Q: The target is a plasmid stabilization protein from Saganbacteria: MIYFFKPSFKRLFKKLQALKRDQVLEAIEALKIVLESKKSIEGLGLKLLSNNIWEIRSSLKDRIIFTFDDEIITFVLVGNHDEVKRYLKNL

The starting minibinder is: SEEEREERRRQILQMIRNVMRMAAYLQRERGEELAQTRSPRERREIIRELRELMQNLLNQIQELRRQLQ

Structure prediction before any mutation:
Amino acid sequence: MIYFFKPSFKRLFKKLQALKRDQVLEAIEALKIVLESKKSIEGLGLKLLSNNIWEIRSSLKDRIIFTFDDEIITFVLVGNHDEVKRYLKNL
Amino acid sequence: SEEEREERRRQILQMIRNVMRMAAYLQRERGEELAQTRSPRERREIIRELRELMQNLLNQIQELRRQLQ
């Protein structure tokens, strides 16, 4: 599995508070564990939103948005429900 | 309009295909792990994890199929 991070993700990630950045890194690691045939982690919240756009949860309020295509994961966005909805509206 | 309804149906069918692609990927990965695992406890754990992942994805497919109706 190959993982990419779009500039949009990197910018949003850098704006997060340190605790939220740690939670995001933990959720990304949990996703990699699930995809690479390792132990499942509860609370991941893997969900398809539209077309090939997927979501996982990094906390109760925060979400990580990525695409999955041909064994390539591209992280696109991170934020709360309203922020992610707003960003996806502009795509 | 009829055009909008057909486009919506096409989008939903594509989303179902994408959930099935994720499911197929996960099944392949866990099947390879099972082929290399002899411990009955570890094998049961792999099967349980795969079952939980597949149920989540199946629920998503069922919801999408309801939107086709």
């Amino acid at each position: 599995m190959i993982y990419f991070f779009k500039p949009s993700f990197k910018r949003l990630f850098k704006k997060l508070q340190a605790l939220k950045r740690d939670q995001v890194l933990e959720a990304i690691e949990a996703l990699k564990i699930v995809l690479e045939s390792k132990k499942s982690i509860e609370g991941l919240g893997l969900k398809l939103l539209s077309n090939n756009i997927w979501e996982i949860r990094s906390s109760l309020k925060d979400r990580i948005i990525f695409t999955f295509d041909d064994e390539i994961i591209t992280f696109v966005l991170v934020g709360n429900h309203d922020e992610v909805k707003r960003y996806l509206k502009n795509l | 309009s009829e055009e909008e309804r057909e486009e919506r149906r096409r989008q939903i069918l594509q989303m179902i295909r994408n959930v099935m692609r994720m499911a197929a990927y996960l099944q392949r990965e866990r099947g390879e792990e099972l082929a290399q695992t002899r411990s009955p406890r570890e094998r049961r754990e792999i099967i349980r994890e795969l079952r939980e992942l597949m149920q989540n994805l199946l629920n998503q497919i069922q919801e999408l199929r309801r939107q086709l109706q």

Where do they meet?

A: Two binder helices cover a hydrophobic patch formed by target V34, L35, L46, L48, W54 and F68, bordered by polar loops. Binder positions 15 to 33 lie on the first helix, and 49 to 60 on the second. The structures, and every judgement of whether binding rises, falls or holds, are computed rather than measured.

Q: What does L26F do to complex formation?

A: Complex formation is predicted to be favoured, and the edit is kept. Leucine rests against target V34 and L35. Phenylalanine also reaches target L46, suggesting that the larger ring fills the patch better.

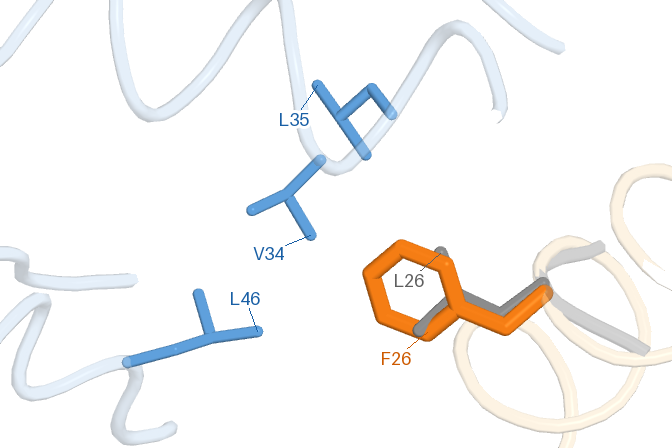
L26F beside target V34, L35 and L46, with the old side chain gray, the new one orange and target residues blue. The close-ups each come from a single predicted structure, whose polar contacts are dashed; the text follows the consensus of the predictions, so the two can differ.

Q: Does binding rise after N18S?

A: Yes, predicted binding rises, so serine stays. Asparagine hydrogen-bonds to the backbone of target N51 and touches N52. Serine bonds to target N51 and the N52 backbone and touches L48, while binder Q14 now meets N51. A smaller polar group may sit more snugly against this loop.

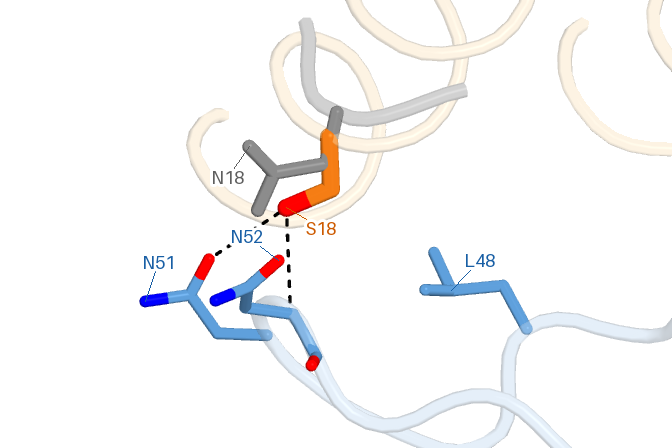
N18S with target L48, N51 and N52.

Q: If L57S were made, would binding suffer?

A: Yes, it is expected to suffer badly, so leucine stays. Leucine lies against target W54, while the variant has no reliable bound structure. Serine is probably too small and polar to cover that ring.

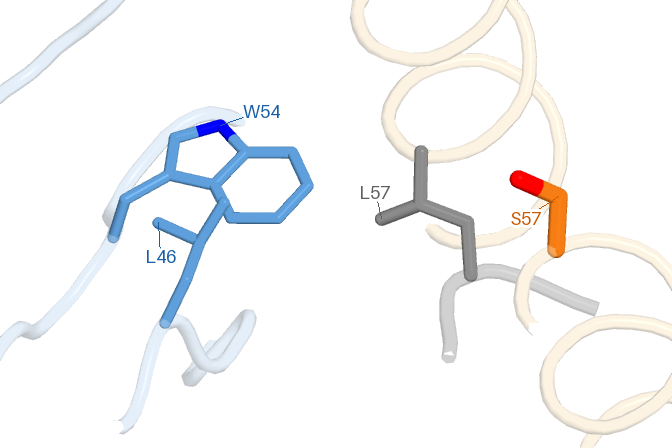
L57S with target L46 and W54.

Q: How would you characterise the effect of E33S?

A: Favourable: modelled binding improves, and the edit carries forward. Glutamate only grazes target S37 and K38, and serine just brushes S37. Such faint contacts do not explain the gain.

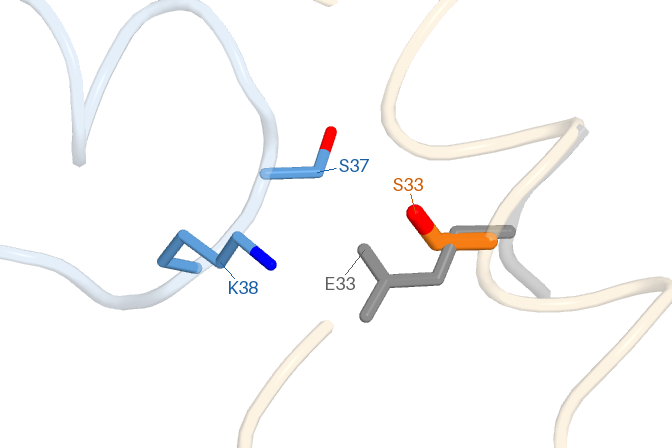
E33S with target S37 and K38.

Q: What is the binding outcome of M22N?

A: Severely impaired binding is predicted, and the edit is dropped. Methionine nestles against target W54 and F68, whereas the variant cannot be placed with confidence. A short polar amide likely suits these aromatic rings poorly.

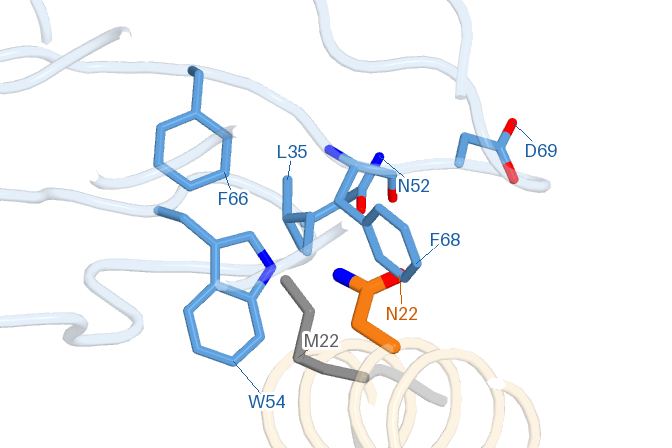
M22N laid onto the earlier design's pose, near target L35, W54 and F68.

Q: I'm considering ordering Y25I with E29N. Does it bind better or worse than the best design so far?

A: Worse; predicted binding drops, and neither edit is kept. Tyrosine touches target M1, L35, F68 and E71 and hydrogen-bonds to the L35 backbone. Isoleucine loses both links to L35. Asparagine at 29 picks up a bond to that backbone, but gives up glutamate's contact with target E36 and some bonding to S37. Either edit could be responsible.

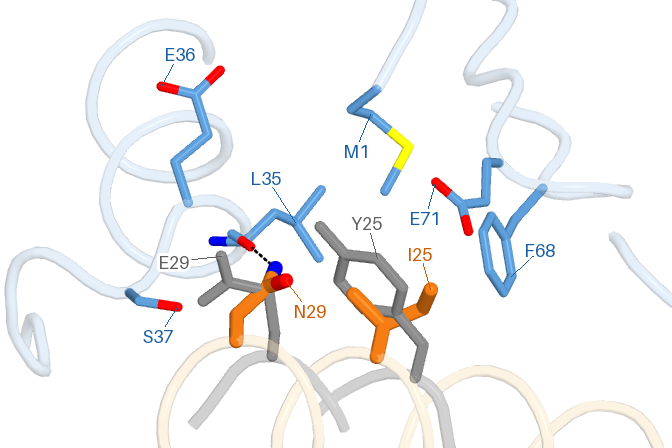
Y25I and E29N with target M1, L35, E36, S37, F68 and E71.

Q: How does Q60M affect complex formation?

A: It is predicted to be strongly disfavoured, so glutamine stays. Its amide hydrogen-bonds to the backbone of target L46 and L48. Methionine merely touches target L46 and W54, and binder V19, F26 and L57 each lose packing. Those bonds may hold the helices in position.

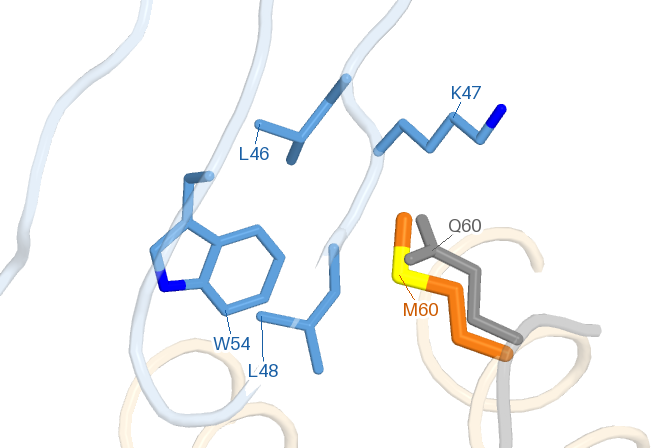
Q60M with target L46, K47, L48 and W54.

Q: Does L57R raise binding?

A: No, computed binding falls steeply, and the edit is discarded. With arginine replacing the leucine against target W54, no convincing pose emerges. Taken with the serine design, this suggests that the position needs hydrophobic character, which extra length cannot replace.

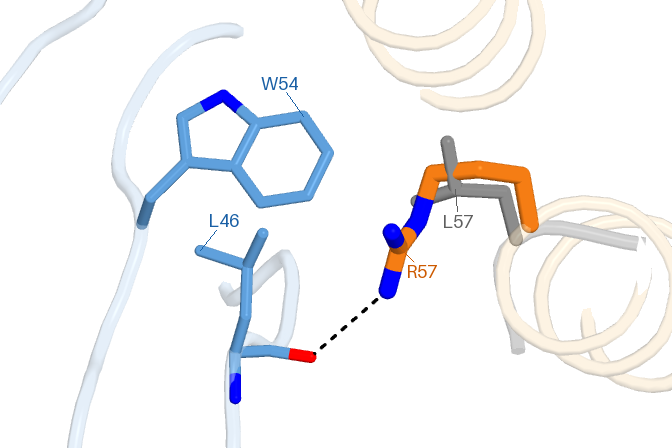
L57R with target L46 and W54.

Q: Would binding suffer with M15I and R30Y together?

A: Yes, heavily in the prediction, so the pair is set aside. Methionine lies on target L48 and S50, and arginine hydrogen-bonds to target S37 and the V34 backbone. The variant has no trustworthy pose, and this design alone cannot separate the two edits.

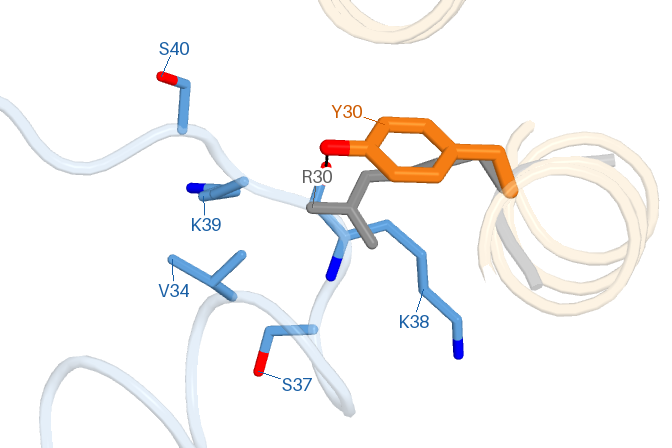
R30Y with target V34, S37, K38, K39 and S40.

Q: What effect does E29G have?

A: Very unfavourable: predicted binding suffers greatly, and glutamate stays. In the best design so far, it touches target E36 and hydrogen-bonds with S37. Glycine keeps only the bond from its own backbone, and bonding from binder Q14 and S18 to target N51 and N52 is disturbed. Glycine's flexibility may also weaken the helix.

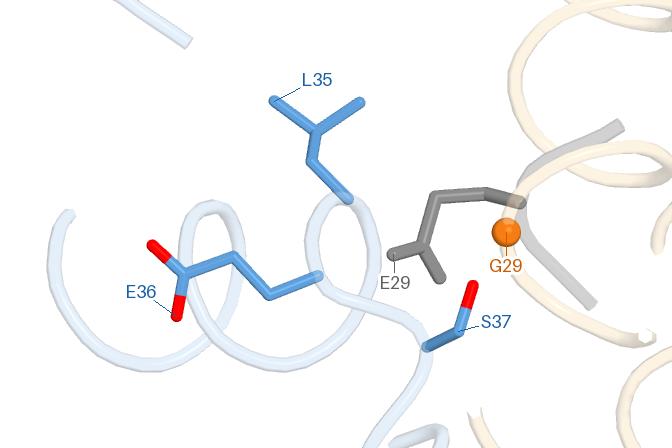
E29G with target L35, E36 and S37.

Q: What is the outcome of V19M?

A: Greatly impaired binding is expected, so it is not adopted. Valine and methionine both touch target L48 and W54, so the contacts leave the loss unexplained. The longer, unbranched chain may fit awkwardly.

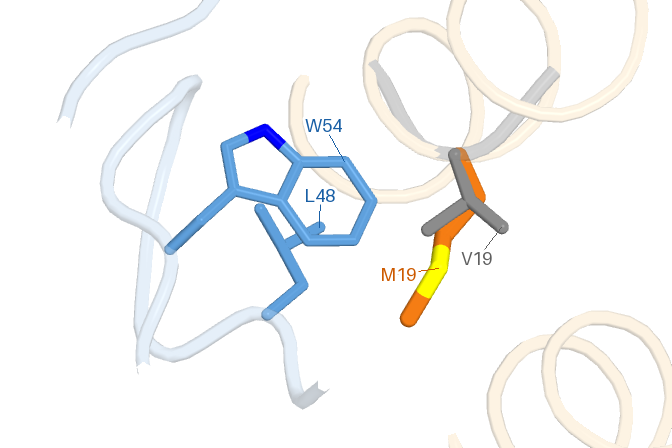
V19M with target L48 and W54.

Q: If I order M15L, should I expect better or worse binding?

A: Much worse; predicted binding drops sharply, and methionine stays. Leucine keeps the contacts with target L48 and S50 and adds N51, but binder Q14 loses its hydrogen bond to N51. Perhaps branching crowds this spot, which would also fit the earlier design containing isoleucine.

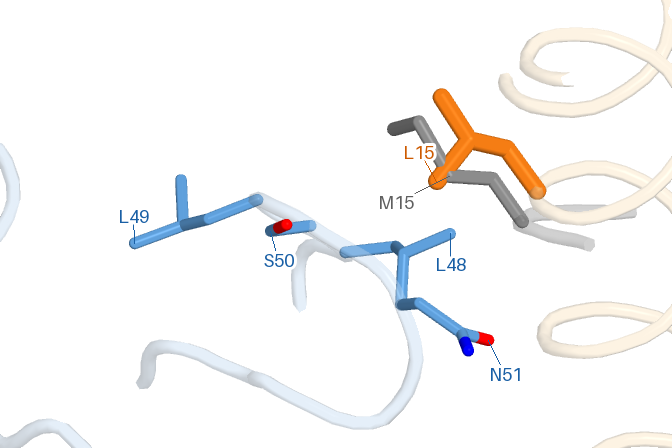
M15L with target L48, L49, S50 and N51.

Q: What do V19L and R30Y together do to complex formation?

A: It is predicted to be favoured, and both carry forward. Leucine touches target L48 and W54, as valine does. Tyrosine keeps arginine's bond to the target V34 backbone and still touches S37, though without bonding to it. Binder N56 regains a bond to the target L46 backbone. Neither edit earns the credit alone, but tyrosine is tolerated here, which casts suspicion on M15I in the earlier pair.

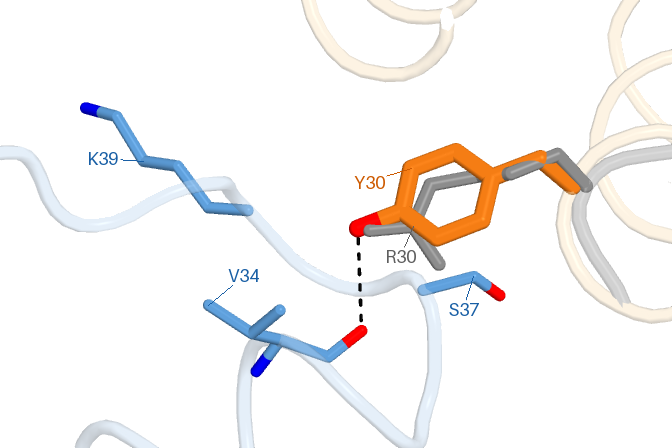
R30Y with target V34, S37 and K39.

Q: Does binding go up after E49A?

A: Yes, it rises in the model, and alanine is kept. It still touches target K39 and S40 but lacks glutamate's bond to the S40 backbone. Binder E52 now hydrogen-bonds to S40, so trimming one side chain may make room for its neighbour.

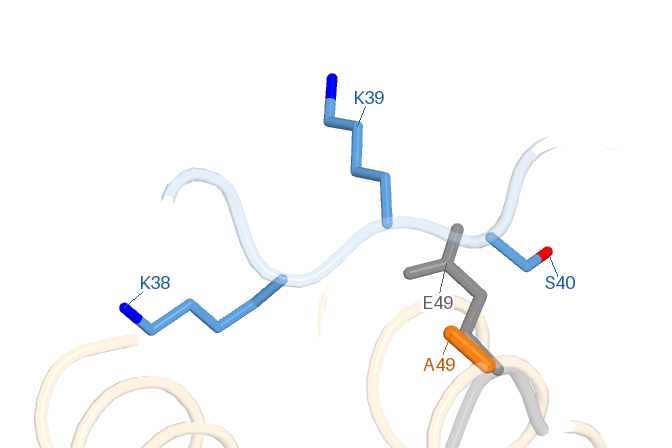
E49A with target K38, K39 and S40.

Q: Would S18H hurt binding?

A: Yes, a large loss is predicted, so serine remains. Serine tucks against target L48 while bonding to N51 and N52, and histidine yields no dependable pose. Its ring is probably too bulky, consistent with serine outperforming asparagine.

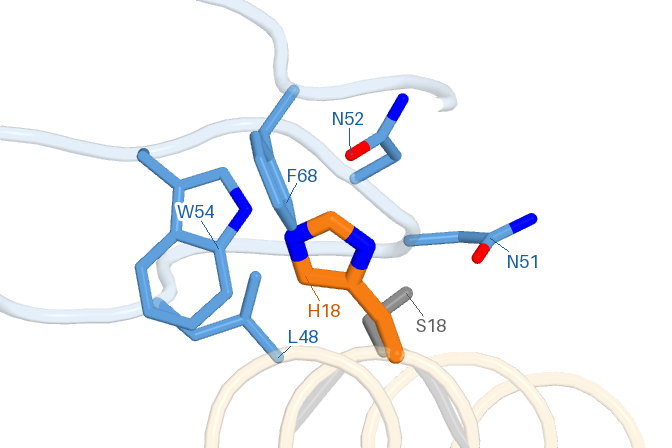
S18H laid onto the earlier design's pose, near target L48, N51 and N52.

Q: How would you describe the effect of Y25V?

A: Unfavourable: modelled binding suffers, and tyrosine stays. Valine touches only target F68, losing M1, L35 and E71 along with the bond to the L35 backbone. It seems too short to span this surface.

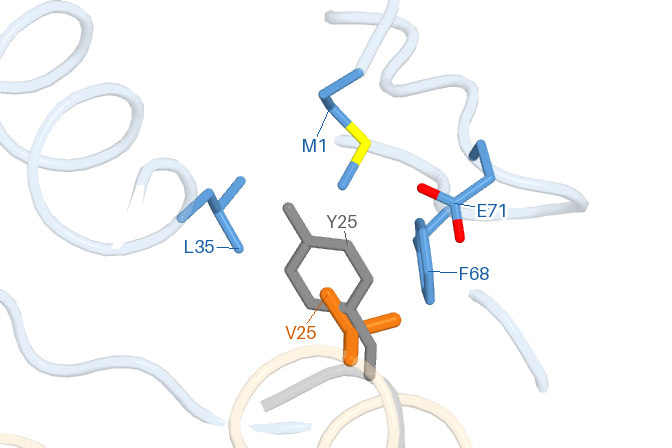
Y25V with target M1, L35, F68 and E71.

Q: What is the outcome of M20Q with Y25H?

A: Essentially unchanged binding is predicted, and the best design so far stands. Neither residue at 20 makes lasting contact with the target. Histidine packs less widely than tyrosine but keeps target M1, F68 and the bond to the L35 backbone. Since isoleucine and valine lack that bond, a ring able to hydrogen-bond may be what matters.

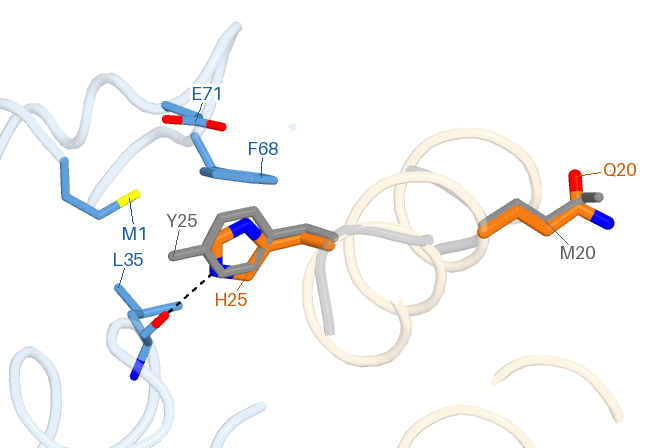
Y25H and M20Q with target M1, L35, F68 and E71.

Q: Suppose I order L13Y. Is it better or worse?

A: Neither; predicted binding is about the same, and leucine stays. Neither side chain at this first-helix position steadily engages the target, which probably explains the result.

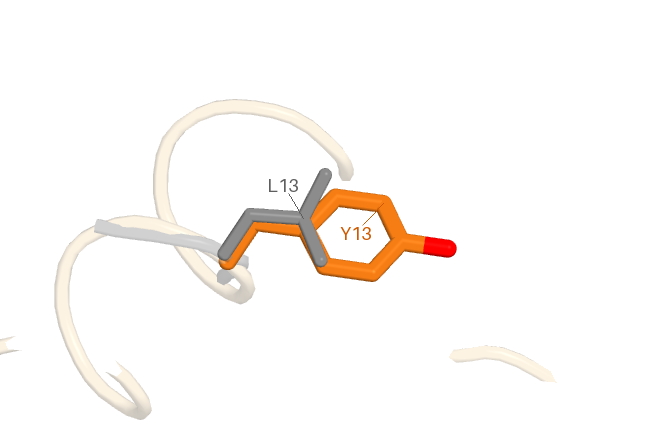
L13Y, with no target residue near enough to draw.

Q: Which design is best overall?

A: The one carrying N18S, V19L, L26F, R30Y, E33S and E49A. It is predicted to bind far better than the start, with a confidently modelled interface. Its sequence is: SEEEREERRRQILQMIRSLMRMAAYFQREYGESLAQTRSPRERREIIRALRELMQNLLNQIQELRRQLQ

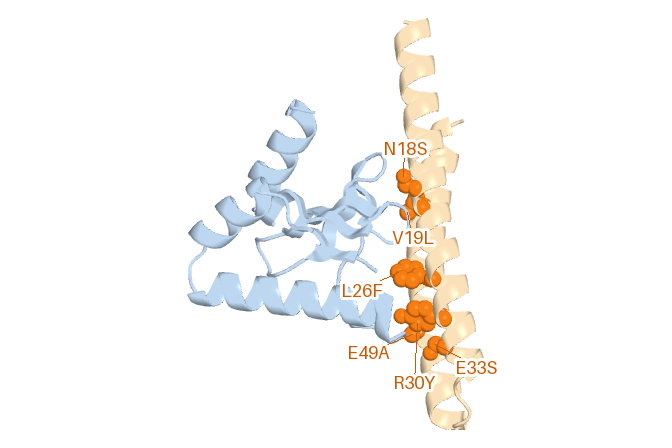
The final complex, with the target pale blue, the binder pale orange and side chains that differ from the start as orange spheres.

Q: What does this target want from a binder?

A: The predictions favour a closely fitted hydrophobic centre: binder M15 and L19 on target L48, binder L19, M22 and L57 around target W54, and binder F26 across target V34, L35 and L46.

Around that centre, they favour hydrogen bonds to the target backbone, made by a small serine at binder position 18, glutamine at 60, and a polar ring such as tyrosine or histidine at 25. At the rim, they favour small residues at binder positions 33 and 49 and accept tyrosine at 30.

They argue against polar replacements at binder positions 22 and 57, bulk at 18, branching at 15, short aliphatic chains at 25, glycine at 29, and methionine at 19 or 60. Even among hydrophobic side chains, shape appears to matter.